Side-chain replacements in a minibinder against a nuclear transport factor 2 family protein

The target, a nuclear transport factor 2 family protein from Bacteroidota: MMGLQTLYAQQKPEESKLEESLIALSKMKWKWMAEKDVASLDDLFHANAVFVHMGGTMNKEQEIGVIKSGRIEYKHAEIEETTVRFVDQTAIVLDKIRLTAIVGGKEVVNPFMVTEVYVFTDNRWKLASLSFTRLLGD

The starting design, a minibinder of 65 residues: PTEEEFEEFLRKMRSLVRYARKHKDSDKDFFLMAAYLIRKYFGEDLDDEEVREILKAALKILPKQ

Modelled complex:
Amino acid sequence: MMGLQTLYAQQKPEESKLEESLIALSKMKWKWMAEKDVASLDDLFHANAVFVHMGGTMNKEQEIGVIKSGRIEYKHAEIEETTVRFVDQTAIVLDKIRLTAIVGGKEVVNPFMVTEVYVFTDNRWKLASLSFTRLLGD
Amino acid sequence: PTEEEFEEFLRKMRSLVRYARKHKDSDKDFFLMAAYLIRKYFGEDLDDEEVREILKAALKILPKQ
Repeated sequence: MMGLQTLYAQQKPEESKLEESLIALSKMKWKWMAEKDVASLDDLFHANAVFVHMGGTMNKEQEIGVIKSGRIEYKHAEIEETTVRFVDQTAIVLDKIRLTAIVGGKEVVNPFMVTEVYVFTDNRWKLASLSFTRLLGD
Repeated sequence: PTEEEFEEFLRKMRSLVRYARKHKDSDKDFFLMAAYLIRKYFGEDLDDEEVREILKAALKILPKQ
């Protein structure tokens, strides 16, 4: 007596659900950055968060400061693709975006791969790092 | 949540509803973002059914606009 069993590679619902939660959180972060919602960003950003820009690295207070003052305005992040990977209590989110920003009063549009590192602490996901990698293209 | 926290939740939920309408977000994306807010204010261990019940109640309470 032999039963045939077909093994299907299926993503578990809880993994897909958790990935979707991080994607939604990343979308909310771009919303808060565009709206200059510094209170929400202060709550999201880990105290030790680091932000890597093309022109230099900023800590949490510096990043919130440039948003609040308008020295960097994140007008619109057009998200083309988002992927999520979990490493223990860490989520690595990669956003492929076209970012419309105003930097020093000048509008620029750049294609980026944005790496966002979230850590699960105090029963929440906190943003620990955000890095802009400008995509090279024609 | 405290009374003050609940009022803050409603303000953030209204902002999210307006944002989702403006950007024509899918129902799925809206639910996921709303679930984040609901779990933040009402408990991180809520399952989706509990989240949907709170969302339904919150949407009835929000001022029309």

The site is mostly helical. The target's Ala24, Leu25 and Met28 form a nonpolar patch, flanked by its charged Lys17, Glu20, Lys27 and Lys31. The binder's second helix covers the patch, and its first helix runs past target Lys31. All structures and changes in binding described here come from computation, not from laboratory measurement.

Each step makes one or more replacements in the parent, meaning the best binder design so far.

Problem 1. Does the binder bind the target better with tyrosine 36 changed to lysine?

Solution. No, predicted binding is worse, and the parent stays. Binder Tyr36, in the second helix, rests against target Leu25, whereas the variant cannot be placed reliably. A charged, flexible chain is probably a poor substitute for a ring on this nonpolar surface.

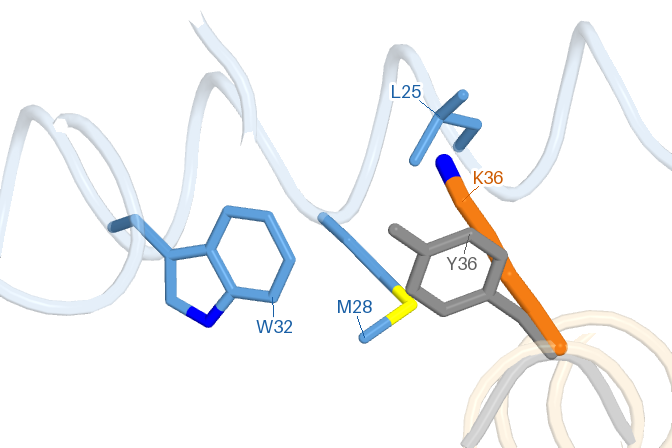
Tyrosine 36 to lysine, overlaid on the parent's pose, with the old side chain gray, the new one orange, and target Leu25, Met28 and Trp32 blue. Only one of the repeated predictions is pictured each time, with dashes for its possible hydrogen bonds; the discussion ignores those that don't recur across predictions.

Problem 2. Would changing serine 15 to glutamine give a better binder than the parent?

Solution. No, an equivalent binder is predicted, so serine remains. In the first helix, binder Ser15 hydrogen-bonds to target Lys31, while glutamine only grazes the target's Lys31 and Glu35. That hydrogen bond appears to be dispensable.

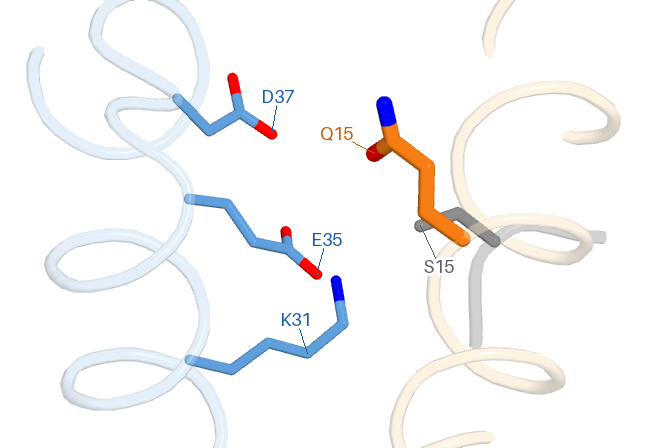
Serine 15 to glutamine, with target Lys31, Glu35 and Asp37.

Problem 3. Does changing leucine 16 to alanine damage binding?

Solution. It does; modelled binding suffers. Binder Leu16, in the first helix, only brushes target Lys31, yet with alanine the complex becomes uncertain. So light a contact hardly explains the loss, and leucine may instead help support the binder's helices.

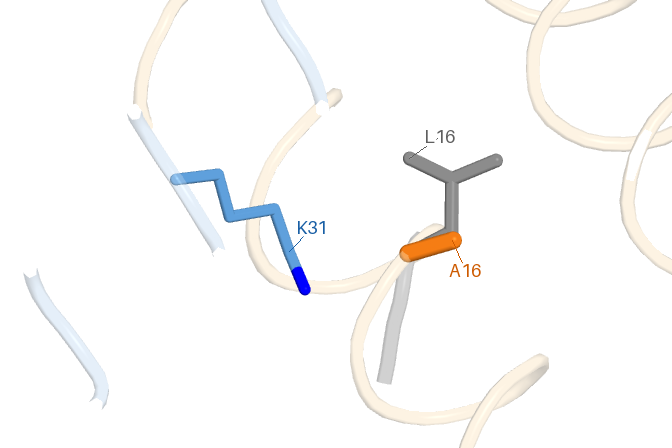
Leucine 16 to alanine, with target Lys31.

Problem 4. Is binding preserved in the leucine 16 to tryptophan variant?

Solution. No, it is predicted to fall, and leucine stays. The light touch on target Lys31 again gives way to an unresolved arrangement. With both a smaller and a larger residue faring worse, this position seems to suit leucine's size and shape.

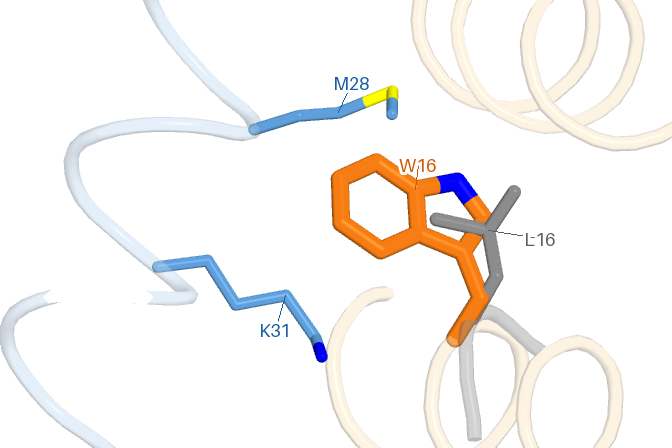
Leucine 16 to tryptophan, with target Met28 and Lys31.

Problem 5. Does the binder bind better with arginine 39 changed to tyrosine?

Solution. No, computed binding is worse. Binder Arg39, in the second helix, lies near target Lys17, so the replacement removes a pairing of positive charges. Even so, no dependable complex emerges, a result the contacts do not explain.

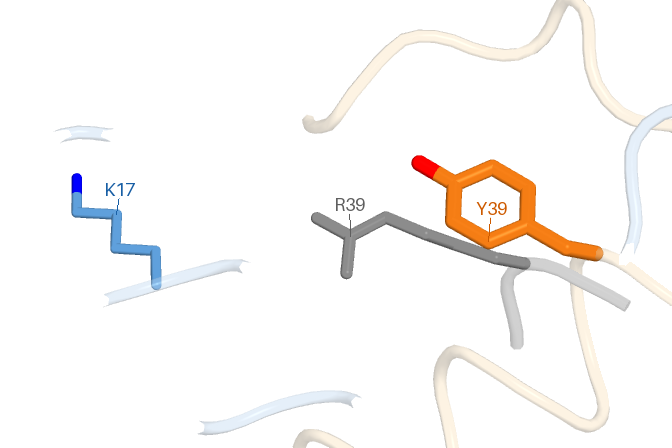
Arginine 39 to tyrosine, with target Lys17.

Problem 6. Would changing methionine 33 to tyrosine yield a better binder?

Solution. No, a worse one is expected. Binder Met33, in the second helix, nestles against target Ala24 and Met28, and the variant finds no clear position. Methionine can bend to fit a surface that a rigid ring may be unable to follow.

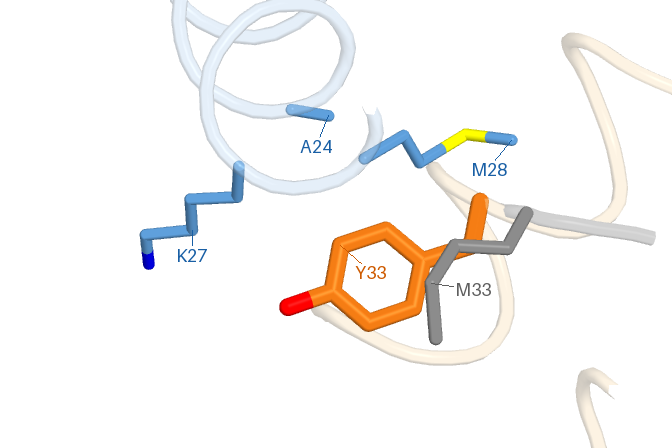
Methionine 33 to tyrosine, with target Ala24, Lys27 and Met28.

Problem 7. Do methionine 33 to valine and leucine 37 to phenylalanine together damage binding?

Solution. They do; predicted binding suffers greatly. Both original side chains reach from the second helix to target Met28, and the variant has no trustworthy placement. Valine may be too short or phenylalanine too bulky, but their effects cannot be separated.

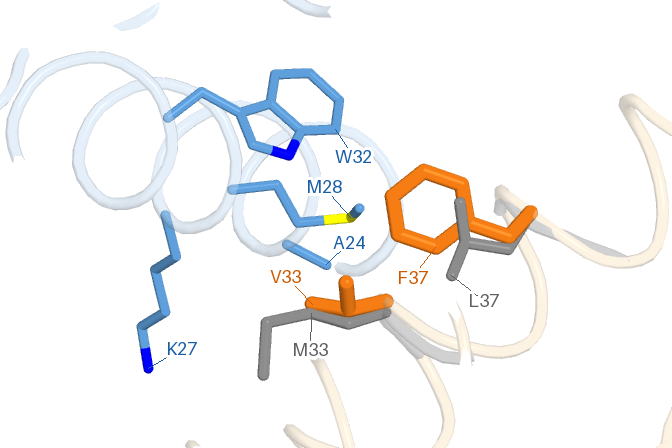
Methionine 33 to valine and leucine 37 to phenylalanine, overlaid on the parent's pose, with target Ala24, Lys27, Met28 and Trp32.

Problem 8. Is binding preserved in the arginine 39 to leucine variant?

Solution. No, it is sharply reduced in the prediction, and the starting design is still the parent. Removing the positive charge near target Lys17 again leaves the docking uncertain. Arginine might serve the binder's own fold, though the interface contacts offer no evidence.

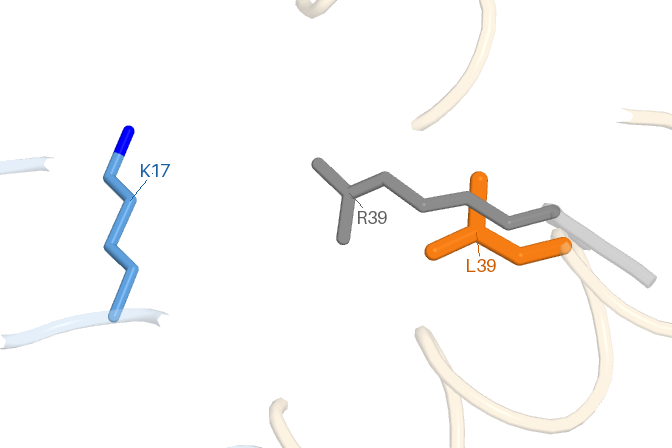
Arginine 39 to leucine, with target Lys17.

Problem 9. Does the binder bind better with lysine 28 changed to glutamate?

Solution. Yes, predicted binding is far better, and this variant becomes the parent. Binder Lys28, in the second helix, lies against target Glu20 and forms a salt bridge with it, while glutamate makes no lasting target contact. Losing a salt bridge does not itself explain a gain. Perhaps the charge reversal lets the helix settle differently, or suits a site rich in lysines.

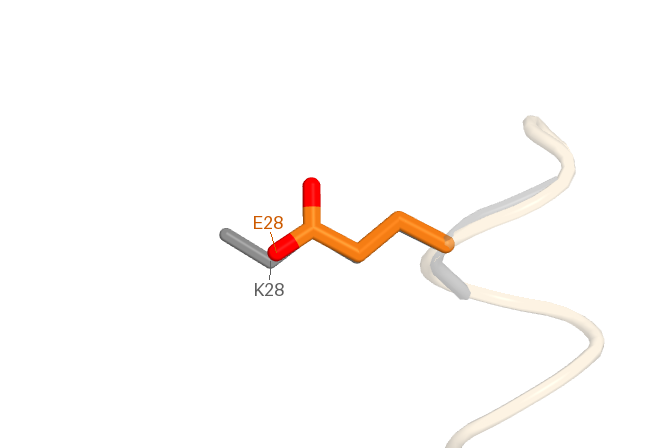
Lysine 28 to glutamate, with the binders superimposed and no target residue near enough to draw.

Problem 10. Would changing tyrosine 19 to asparagine improve on this parent?

Solution. No, a far worse binder is predicted. Binder Tyr19, in the first helix, leans on target Lys31; asparagine keeps that contact and adds a hydrogen bond. The same lysine gains a salt bridge with binder Asp25 and contact with binder Met33, but loses its hydrogen bond to binder Ser15. The additions apparently cannot replace a broad ring against lysine's hydrocarbon stem.

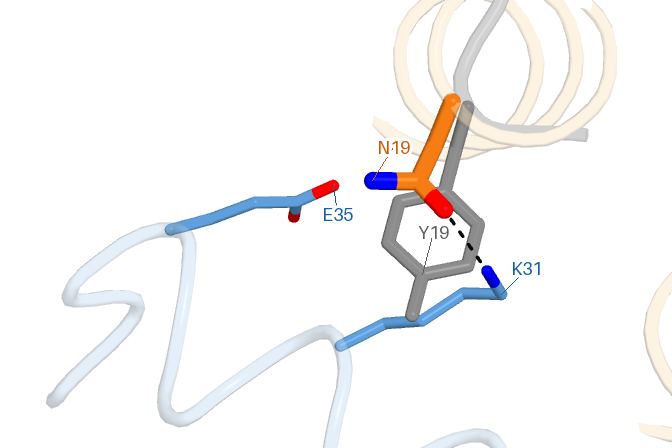
Tyrosine 19 to asparagine, with target Lys31 and Glu35.

Problem 11. Does changing alanine 35 to glycine damage binding?

Solution. It doesn't; computed binding improves, and Gly35 joins Glu28 in the parent. Neither alanine nor glycine at this second-helix position keeps in touch with the target. Glycine usually destabilizes helices, and the contacts leave the gain unexplained.

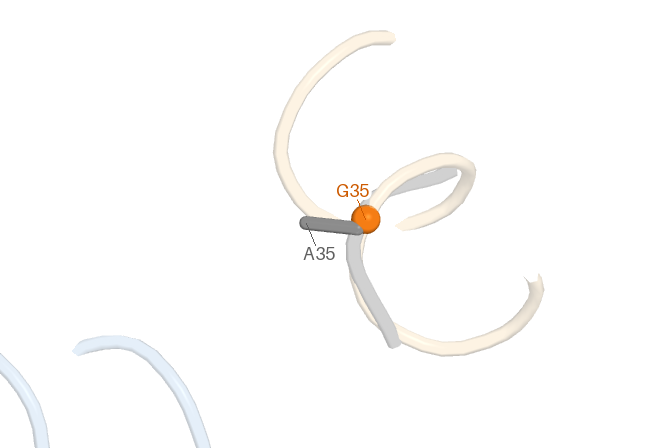
Alanine 35 to glycine, with no target residue close enough to show.

Problem 12. Is binding preserved in the tyrosine 19 to glutamine variant?

Solution. No, modelled binding is reduced. Glutamine still meets target Lys31, and also touches and hydrogen-bonds to target Glu35. Binder Lys12 gains polar links to target Asp37 and Ser40, but binder Ser15 and Leu16 let go of Lys31, the leucine moving to target Met28. Again, new polar contacts seem not to make up for the ring.

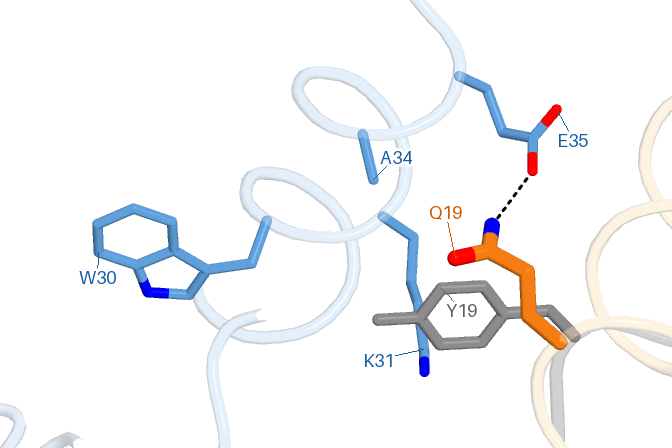
Tyrosine 19 to glutamine, with target Trp30, Lys31, Ala34 and Glu35.

Problem 13. Does the binder bind better with leucine 37 changed to tyrosine?

Solution. No, it is predicted to bind far worse. Tyrosine retains leucine's contact with target Met28 and hydrogen-bonds to target Trp32, while binder Lys12 picks up target Asp37 and Ser40. However, binder Leu32 comes away from target Ala24, suggesting that the larger ring lifts the second helix from part of the patch.

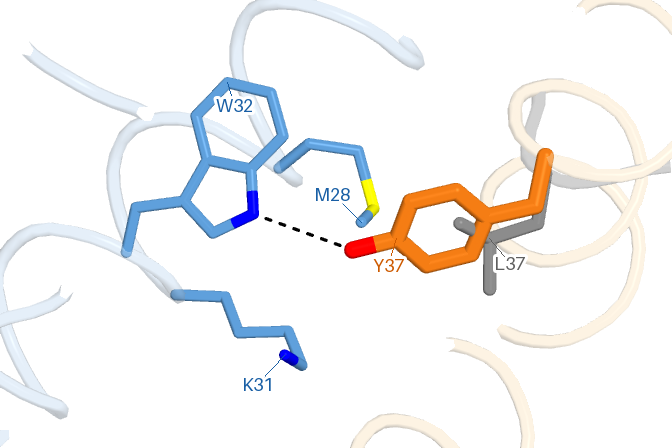
Leucine 37 to tyrosine, with target Met28, Lys31 and Trp32.

Problem 14. Would combining methionine 33 to phenylalanine with aspartate 48 to tyrosine give a better binder?

Solution. No, a much worse one is expected. In the parent, Met33 sits against target Lys27 and Met28, and Asp48, in the third helix, forms a salt bridge with target Lys17 while lying near the like-charged target Glu20. The variant has no convincing fit, and either replacement could be responsible.

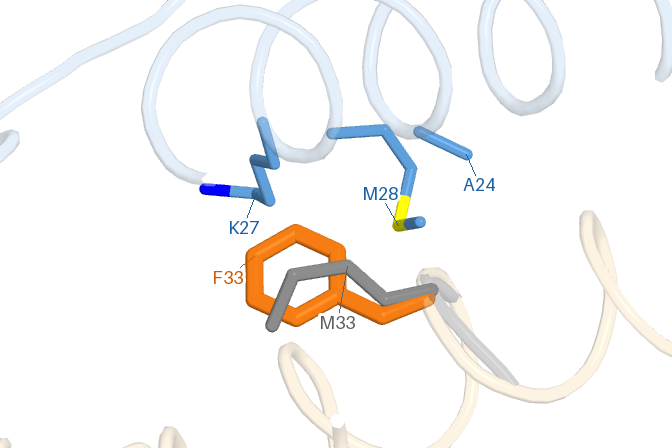
Methionine 33 to phenylalanine, overlaid on the parent's pose, with target Ala24, Lys27 and Met28.

Problem 15. Do glutamate 7 to lysine and aspartate 25 to threonine together damage binding?

Solution. They don't; predicted binding improves, and both pass into the parent. Binder position 7, in the first helix, and position 25, in a loop, have no persistent target contact before or after. Binder Met33 now also reaches target Lys31, so the benefit may be indirect, and neither replacement can be credited alone.

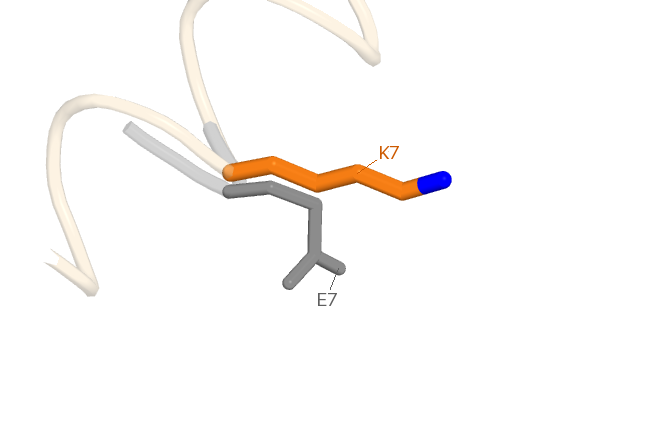
Glutamate 7 to lysine, with no target residue within drawing range.

Problem 16. Is binding preserved with both tyrosine 19 to phenylalanine and methionine 33 to phenylalanine?

Solution. No, computed binding drops steeply. Binder Tyr19 contacts target Lys31, and binder Met33 spans target Lys27, Met28 and Lys31, but the variant's placement is unclear. A ring at position 33 is a plausible cause given the earlier steps, although the lost hydroxyl at position 19 may also matter.

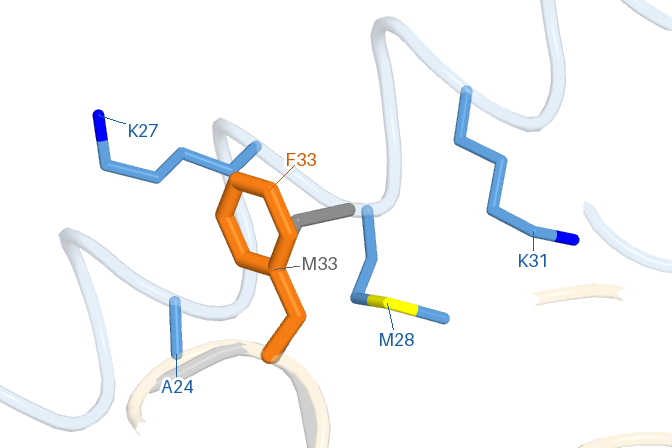
Methionine 33 to phenylalanine, overlaid on the parent's pose, with target Ala24, Lys27, Met28 and Lys31.

Problem 17. Does the present parent bind better with arginine 39 changed to tyrosine?

Solution. No, predicted binding is far worse. Binder Arg39 now has no consistent partner on the target, and tyrosine merely skims target Lys17. Binder Asp48 also ceases to lie near target Glu20, which should ease repulsion, so these contacts do not account for the loss.

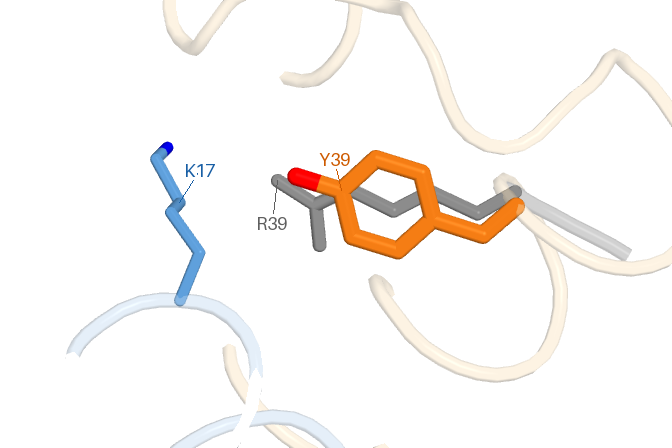
Arginine 39 to tyrosine, beside target Lys17.

Problem 18. Would changing aspartate 47 to asparagine give a better binder?

Solution. No, the prediction is for an equivalent binder, and the parent stays. Neither side chain at this loop position engages the target steadily, which fits the small effect of removing the charge.

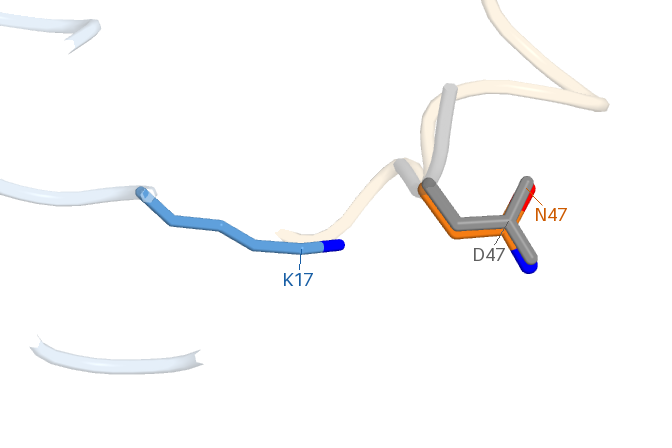
Aspartate 47 to asparagine, with target Lys17.

The best design overall comes from step 15 and is predicted to bind far better than the start. It carries glutamate 7 to lysine, aspartate 25 to threonine, lysine 28 to glutamate and alanine 35 to glycine.

Its sequence: PTEEEFKEFLRKMRSLVRYARKHKTSDEDFFLMAGYLIRKYFGEDLDDEEVREILKAALKILPKQ

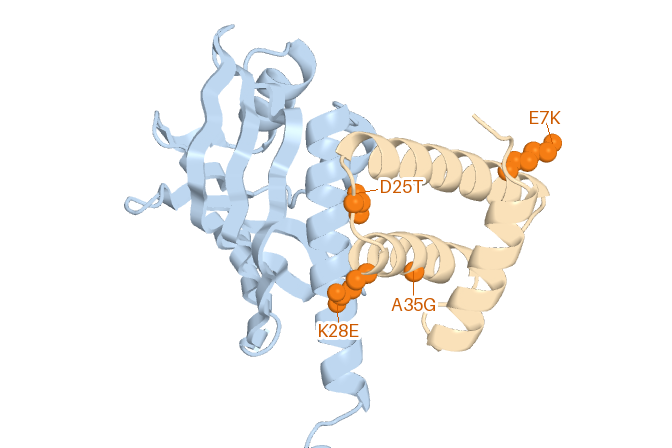
The whole final complex, with the target pale blue, the binder pale orange and the side chains that differ from the start as orange spheres.

In this confidently modelled interface, the binder's second helix carries the nonpolar core. Its Leu32 meets target Glu20 and Ala24; its Met33 meets target Lys27, Met28 and Lys31; its Tyr36 covers target Leu25, Met28 and Trp32; and its Leu37 adjoins target Met28. Alongside, binder Asp29 forms a salt bridge with target Lys27. From the first helix, binder Ser15, Leu16 and Tyr19 gather around target Lys31, and binder His23 hydrogen-bonds to target His76.

The predictions favor a binder with flexible methionine at 33, medium-sized leucines at 16 and 37, and tyrosine rings at 19 and 36. They also favor keeping Arg39 and adopting Glu28, Gly35 and the pairing of Lys7 with Thr25, although none of these holds the target directly. They argue against rings at 16, 33 or 37, alanine at 16, lysine at 36, amides at 19, and leucine or tyrosine at 39. This target appears to reward intact nonpolar packing with adjustments around it, more than new hydrogen bonds gained by disturbing that packing.